User: The target is a non-specific serine/threonine protein kinase from Eumetazoa, possibly a single domain of it.

Target sequence: MNDTSMGEKPRSLRFTWSMKTTSSMDPPEMMDEIKKVLDLNSCDYEQRENFLLFCCHGNPADANHVQWEMEVCKLPRLSLNGVRFKRIAGTSINFKNIASKVANELKL

Starting minibinder: NKKKIFEKFLEKFEEALEEILRRLLRRLKKKKKKKKFIFIFFILFEDPEELEAWAIIRVKGDGGGGIDIIIVKLNQQQ

The predicted pose of the binder on its target:
Amino acid sequence: MNDTSMGEKPRSLRFTWSMKTTSSMDPPEMMDEIKKVLDLNSCDYEQRENFLLFCCHGNPADANHVQWEMEVCKLPRLSLNGVRFKRIAGTSINFKNIASKVANELKL
Amino acid sequence: NKKKIFEKFLEKFEEALEEILRRLLRRLKKKKKKKKFIFIFFILFEDPEELEAWAIIRVKGDGGGGIDIIIVKLNQQQ
């Protein structure tokens, strides 16, 4: 039996101040923001898990091609969310260049 | 193999990152700024081939925009 809750939700007065020291977005919102920034930087990606993307940048035939993973993860003891970049292919320098550009543009 | 070595390196790196974040959170709470809304976010970079990992910690206050960056690096060579 599926019932949807009906009725007015309470107003949130001043609830958002100082009570939280966690990330501003939940993991699904973080995934959406990641995809936005990847699109802006002409990066291709394939979602392999709910919170894991396989990413690439550059022409596959070129030496500048870079592949990496992006994963939304958390430090459970601190209840903090974050994003993990993991180099899969390409040079360390090329990885650092694209990963730092994407990381700097994330509004999380 | 190299995968197992990197996994053990990451465990030590994550412990260090958590300790740094724990100390940061303690300091921010001691500042006692009224109506302070603080968002903390970390970015972790892993390079298994180089046995390297590093992180950036961003702290955003009420004024928006990420401002403070703390870089944590650990390198392990065998």

All structures and binding outcomes here are computed predictions, not measurements.

What does Glu15Lys+Phe41Ala+Phe42Trp do to the binder?

Model: Predicted affinity rises, and this mutant becomes the parent sequence. On the binder's first strand, Trp42 keeps most of phenylalanine's packing, including target Cys73, Leu75 and Leu80, and adds hydrogen bonds to the backbone of target Leu80 and Asn81. The smaller Ala41 still meets target Leu108, while Lys15 in the binder's helix grazes target Arg77. Tryptophan's ability to both pack and donate a hydrogen bond may help, though no substitution is tested alone.

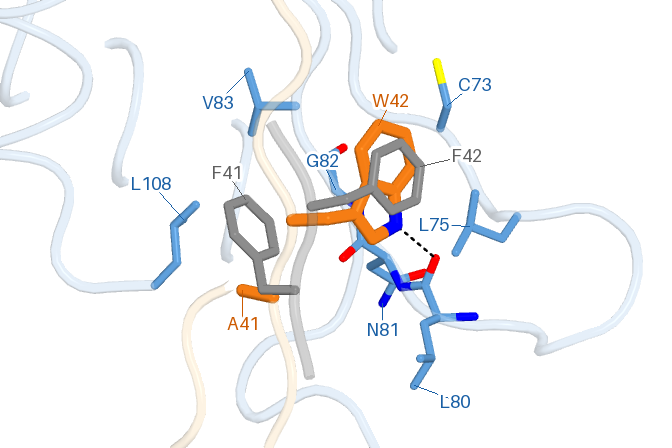
Phe42Trp and Phe41Ala, with old side chains gray and new ones orange, beside target Cys73, Leu75, Leu80 and Leu108 in blue. The close-ups each come from a single predicted structure, whose polar contacts are dashed; the discussion ignores those that don't recur across predictions.

User: What about Lys34Leu+Trp42Gln?

Model: The predicted effect is strongly negative. Binder Gln42 retains its backbone pairing with target Val83, but its packing shrinks to target Leu75 and the binder shifts. Loop position 34 has no lasting contact either way, so losing the aromatic ring is the likelier cause.

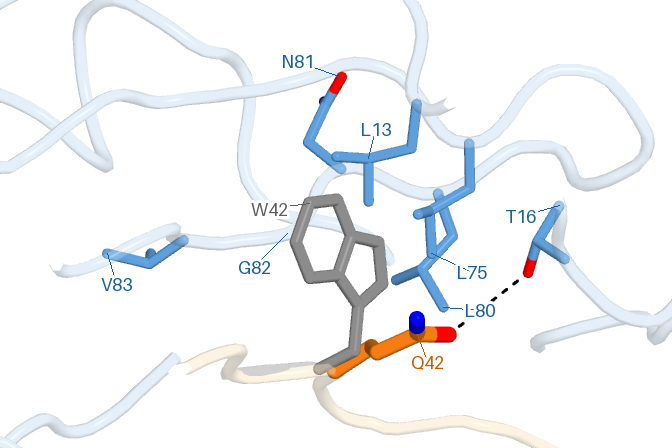
Trp42Gln beside target Leu75, Leu80, Asn81 and Val83.

User: And Leu17Ile+Lys29Leu+Trp42Phe?

Model: Predicted affinity falls. Binder Phe42 covers much the same surface as tryptophan, but its ring has no hydrogen-bond donor, and the bond to target Leu80 disappears. In the helix, Ile17 still meets target Leu78, and Leu29 trades a glancing contact with target Trp17 for packing against target Leu13. This fits a preference for tryptophan over phenylalanine without proving it.

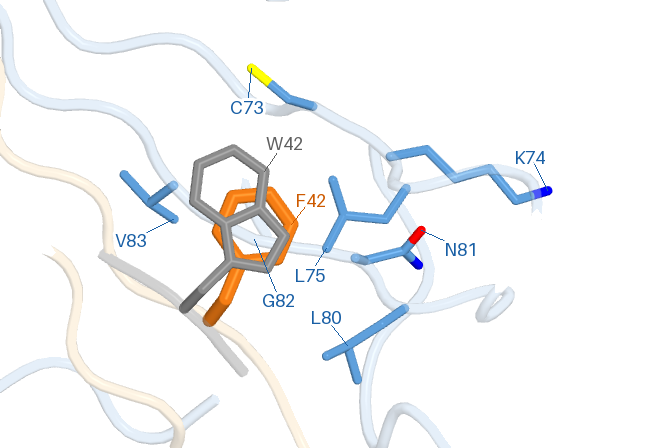
Trp42Phe with target Cys73, Leu75, Leu80 and Asn81.

User: How does Phe37Glu+Ile38Leu+Ile43Leu fare?

Model: Predicted affinity is about the same, and the parent sequence stays. Binder Leu43 keeps target Ala103 but exchanges target Phe85 and Leu108 for Val83. Glu37 loses the ring's contact with target Lys20, and Leu38 pairs with target Ser23 instead of Lys20 and Thr22. The binder repositions, perhaps balancing losses with gains.

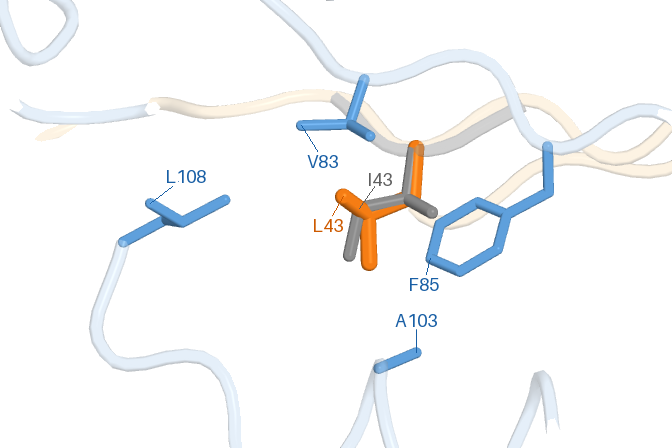
Ile43Leu among target Val83, Phe85, Ala103 and Leu108.

User: What happens with Glu11Met+Phe37Tyr+Phe45Leu?

Model: The predicted effect is negative. Binder Phe45 lies against target Phe85, Ala99 and Ala103, whereas leucine no longer reaches Ala103, suggesting that this hydrophobic patch suits a larger side chain. However, Tyr37 also loses packing against target Lys20, Met11 loses a faint contact with target Arg77, and the binder moves, so the cause may be shared.

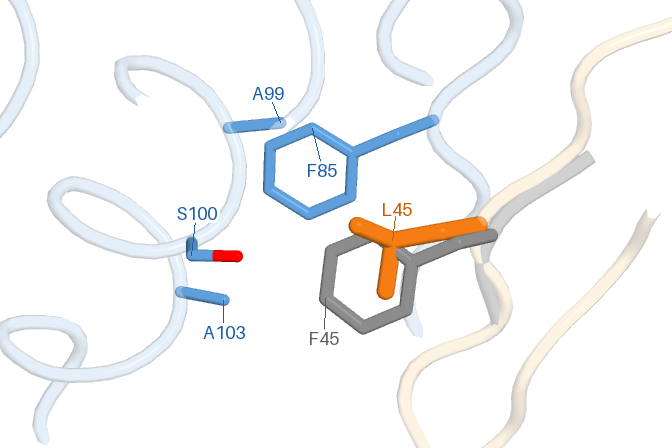
Phe45Leu facing target Phe85, Ala99, Ser100 and Ala103.

User: What does Leu17Asp+Leu44Val do?

Model: Predicted affinity falls sharply. The local contacts do not explain it: binder Asp17 still meets target Leu78, and Val44 keeps its backbone bonds to target Val83 and Phe85. The binder shifts, though, and its helix loses contacts with target Leu75 and Arg77. Placing a charge against a hydrophobic leucine is one plausible cost.

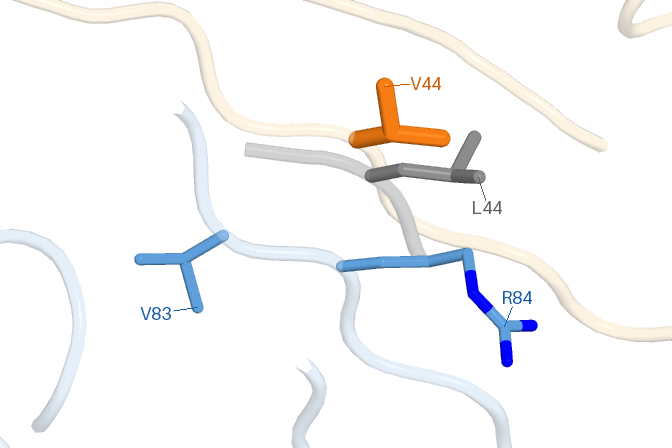
Leu44Val next to target Val83 and Arg84.

User: And Leu10Val+Leu25Glu+Leu44Trp?

Model: This mutant has a large negative predicted effect. In the binder's helix, the shorter Val10 loses target Leu75, and position 25 moves from target Met19 to Phe15. Trp44 preserves leucine's backbone bonds and its contact with target Arg84. Its bulk may disturb the neighboring structure, since binder Glu14 and Glu18 lose target Leu78, but the helix substitutions could also be responsible.

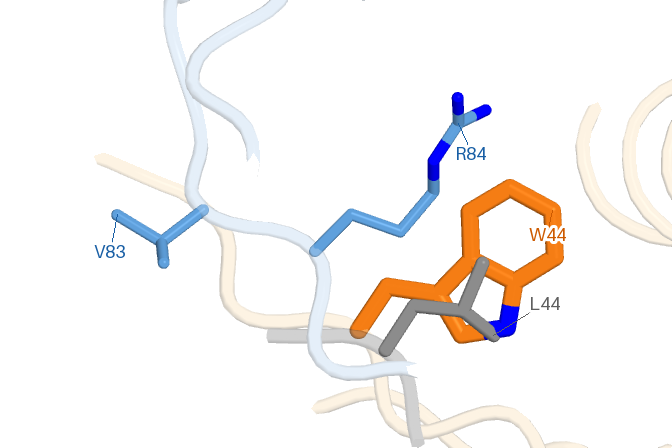
Leu44Trp alongside target Val83 and Arg84.

User: What comes of Glu14Asp+Lys34Ile+Ile40Phe?

Model: Predicted affinity falls. Binder Glu14 spans the target stretch from Leu75 to Leu78, hydrogen-bonding to its backbone and forming a salt bridge with Arg77. Aspartate has the same charge but touches only target Pro76, which suggests that reach matters. Binder Phe40 keeps isoleucine's contact with target Leu80 and adds Thr21, while Ile34 makes no steady contact.

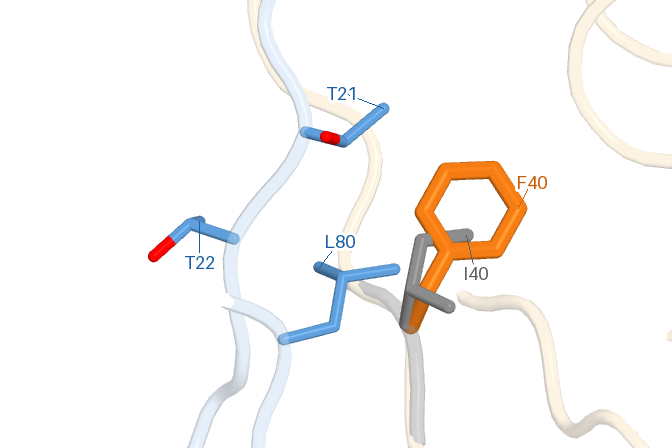
Ile40Phe near target Thr21, Thr22 and Leu80.

User: How about Leu21Ser+Ile38Leu+Glu46Ile?

Model: The predicted effect is strongly negative, and the binder cannot be placed reliably, so its new contacts are unknown. In the parent sequence, Glu46 forms a salt bridge with target Arg84, which isoleucine cannot do. Ser21 also removes a hydrophobic helix side chain that rested on target Thr21. Either loss could contribute.

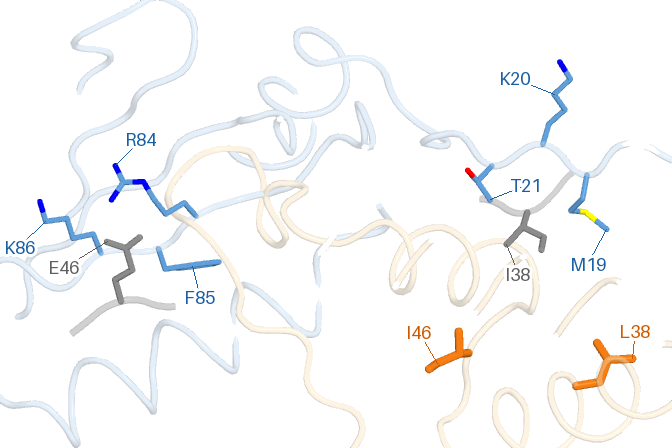
Glu46Ile and Ile38Leu, overlaid on the parent sequence's pose, with target Met19, Lys20, Arg84 and Lys86.

User: What does Leu25Ser+Pro48Glu do?

Model: The predicted effect is positive, making this mutant the new parent sequence. Binder position 25 moves from target Met19 to Trp17. In the loop after the first strand, Glu48 gives up proline's packing against target Lys86 and only brushes Arg87. Nearby, binder Phe45 gains target Lys96 and Ser100, and binder Asp47 gains target Phe95, although some contacts elsewhere are lost. A more flexible, acidic loop may settle better against this basic surface, but the two substitutions cannot be separated.

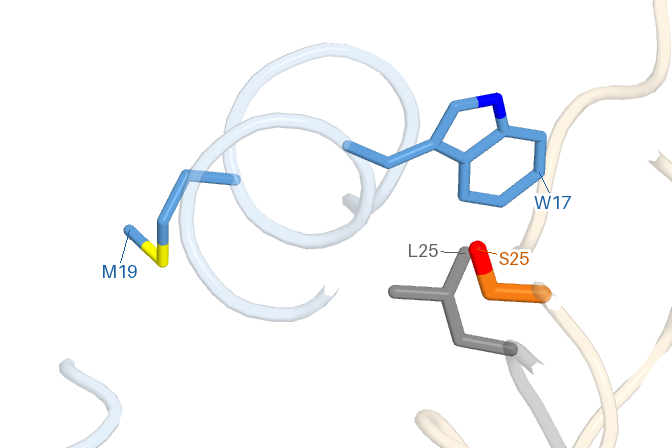
Leu25Ser with target Trp17 and Met19.

User: And Leu21Ile+Ile38Leu?

Model: Predicted affinity holds about level, so neither substitution is kept. Binder Leu38 lies against target Met19 and Thr21 instead of Trp17 and Thr22, and its backbone pairing slides from target Thr21 and Ser23 to Lys20 and Thr22. Binder Ile21 only skims target Thr21. This stretch seems to accept either pairing.

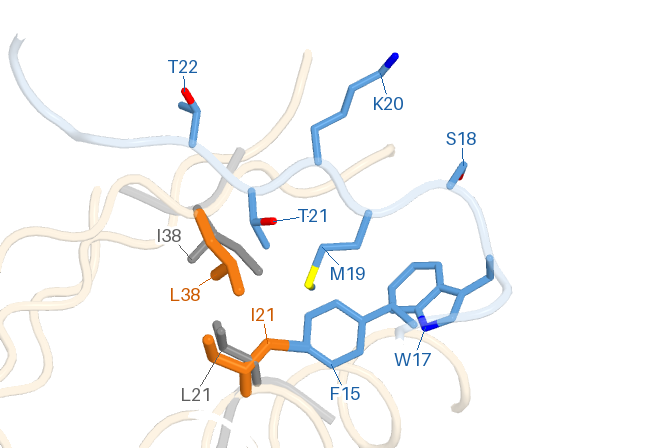
Ile38Leu and Leu21Ile beside target Trp17, Met19, Lys20, Thr21 and Thr22.

User: What is the result of Glu46Arg+Glu50Asp?

Model: Predicted affinity falls steeply. Binder Arg46 keeps its backbone bonds but loses the salt bridge to target Arg84 and the packing against Lys86, and the binder shifts. On the second strand, Asp50 preserves the salt bridge to target Lys96. The likelier problem is a positive charge near target Arg84, Lys86 and Arg87; the earlier isoleucine mutant also fits a preference for an acid here.

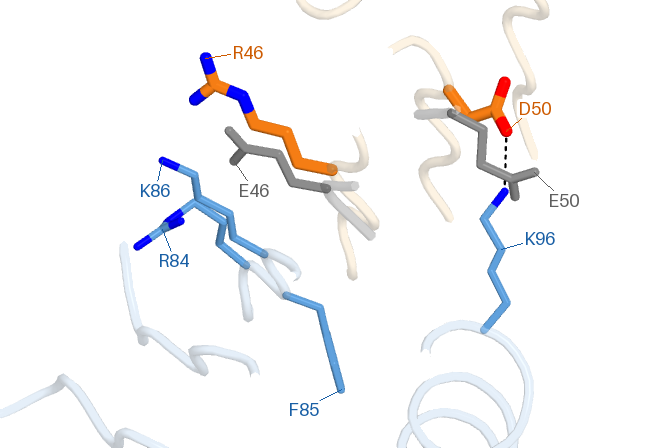
Glu46Arg and Glu50Asp with target Arg84, Phe85, Lys86 and Lys96.

User: How does Arg22Leu+Lys36Ser compare?

Model: The predicted effect is roughly neutral, and the parent sequence stands. Binder Arg22 and Lys36 only graze target Arg14 and Thr21, respectively, and their replacements make no lasting contact. Both positions appear peripheral.

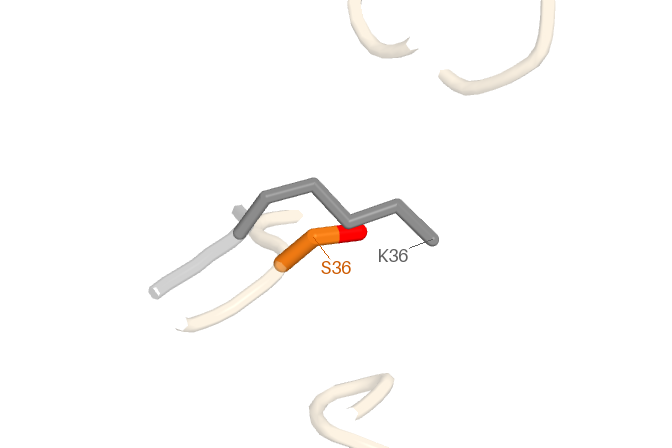
Lys36Ser, with no target residue close enough to draw.

User: What about Glu18His+Glu48Ala?

Model: Predicted affinity falls with this pair. In the binder's helix, His18 loses glutamate's salt bridge to target Arg77 and its packing against Leu78. Ala48 loses the light contact with target Arg87, and the bridge from binder Glu50 to target Lys96 also goes. Both substitutions remove acids near basic target residues, so both may matter.

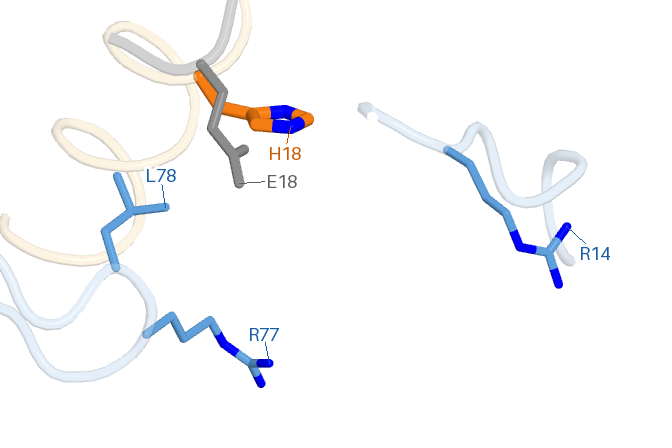
Glu18His near target Arg14, Arg77 and Leu78.

User: And Phe37Arg+Ile38Leu?

Model: There is little change in predicted affinity, and the mutant is not carried forward. Binder position 37 swaps a marginal contact with target Thr21 for one with Lys20, while Leu38 again pairs with target Lys20 and Thr22. Position 37 apparently tolerates quite different side chains.

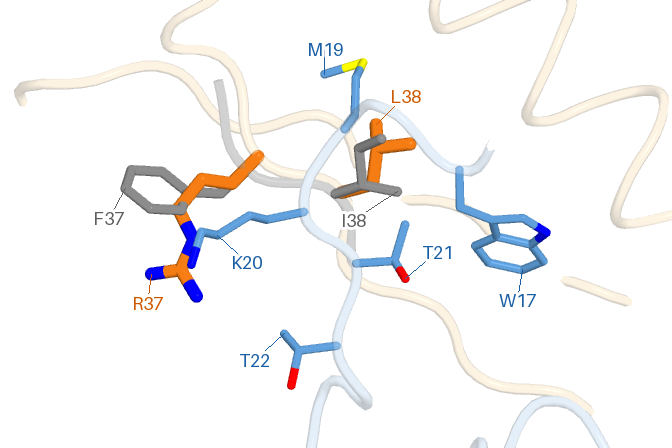
Ile38Leu and Phe37Arg along target Met19, Lys20, Thr21 and Thr22.

User: What does Ile38Leu+Trp42Tyr do?

Model: Predicted affinity is essentially unchanged, leaving the parent sequence in place. Binder Leu38 repeats its shifted pairing. Tyr42 packs against the same target residues as tryptophan and hydrogen-bonds to the backbone of target Cys73 instead of Leu80 and Asn81. Together with the glutamine and phenylalanine mutants, this suggests that the site favors an aromatic ring carrying a hydrogen-bond donor.

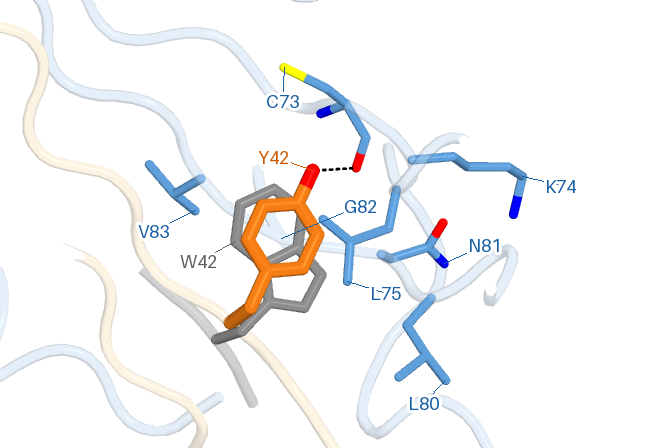
Trp42Tyr beside target Cys73, Leu75, Leu80 and Asn81.

User: Which design is best overall, and what does this target want from a binder?

Model: The best carries Glu15Lys+Leu25Ser+Phe41Ala+Phe42Trp+Pro48Glu. Relative to the start, the predicted effect is strongly positive, and the interface is modelled with confidence.

Final sequence: NKKKIFEKFLEKFEKALEEILRRLSRRLKKKKKKKKFIFIAWILFEDEEELEAWAIIRVKGDGGGGIDIIIVKLNQQQ

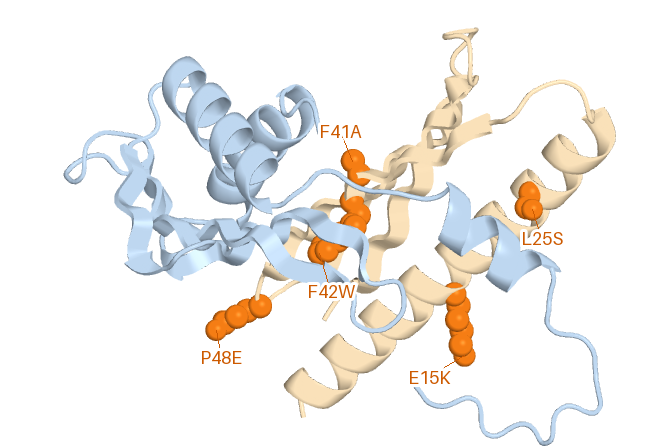
The whole final complex, with the target pale blue, the binder pale orange and side chains that differ from the start as orange spheres.

The predictions favor a binder strand whose backbone, at positions 42, 44 and 46, pairs with target Val83, Phe85 and Arg87. Side-chain preferences are inferences, since every mutant combines substitutions. Binder position 42 suits tryptophan or tyrosine, position 43 an aliphatic residue, and position 45 phenylalanine against target Phe85, Ala99 and Ala103. Leucine remains the safest choice at binder positions 17 and 44.

Around that core, the predictions favor acids facing the target's basic residues: binder Glu14 and Glu18 at target Arg77, Glu46 at target Arg84, Asp47 and perhaps Glu48 at target Arg87, and Glu50 and Glu52 at target Lys96. Binder positions 22, 36 and 37 appear tolerant, and 38 accepts isoleucine or leucine. The changes to avoid are those seen in mutants whose predicted affinity falls, chiefly removing the ring or donor at 42, shortening 14 or 45, putting an acid at 17, and replacing the acid at 18 or, especially, 46.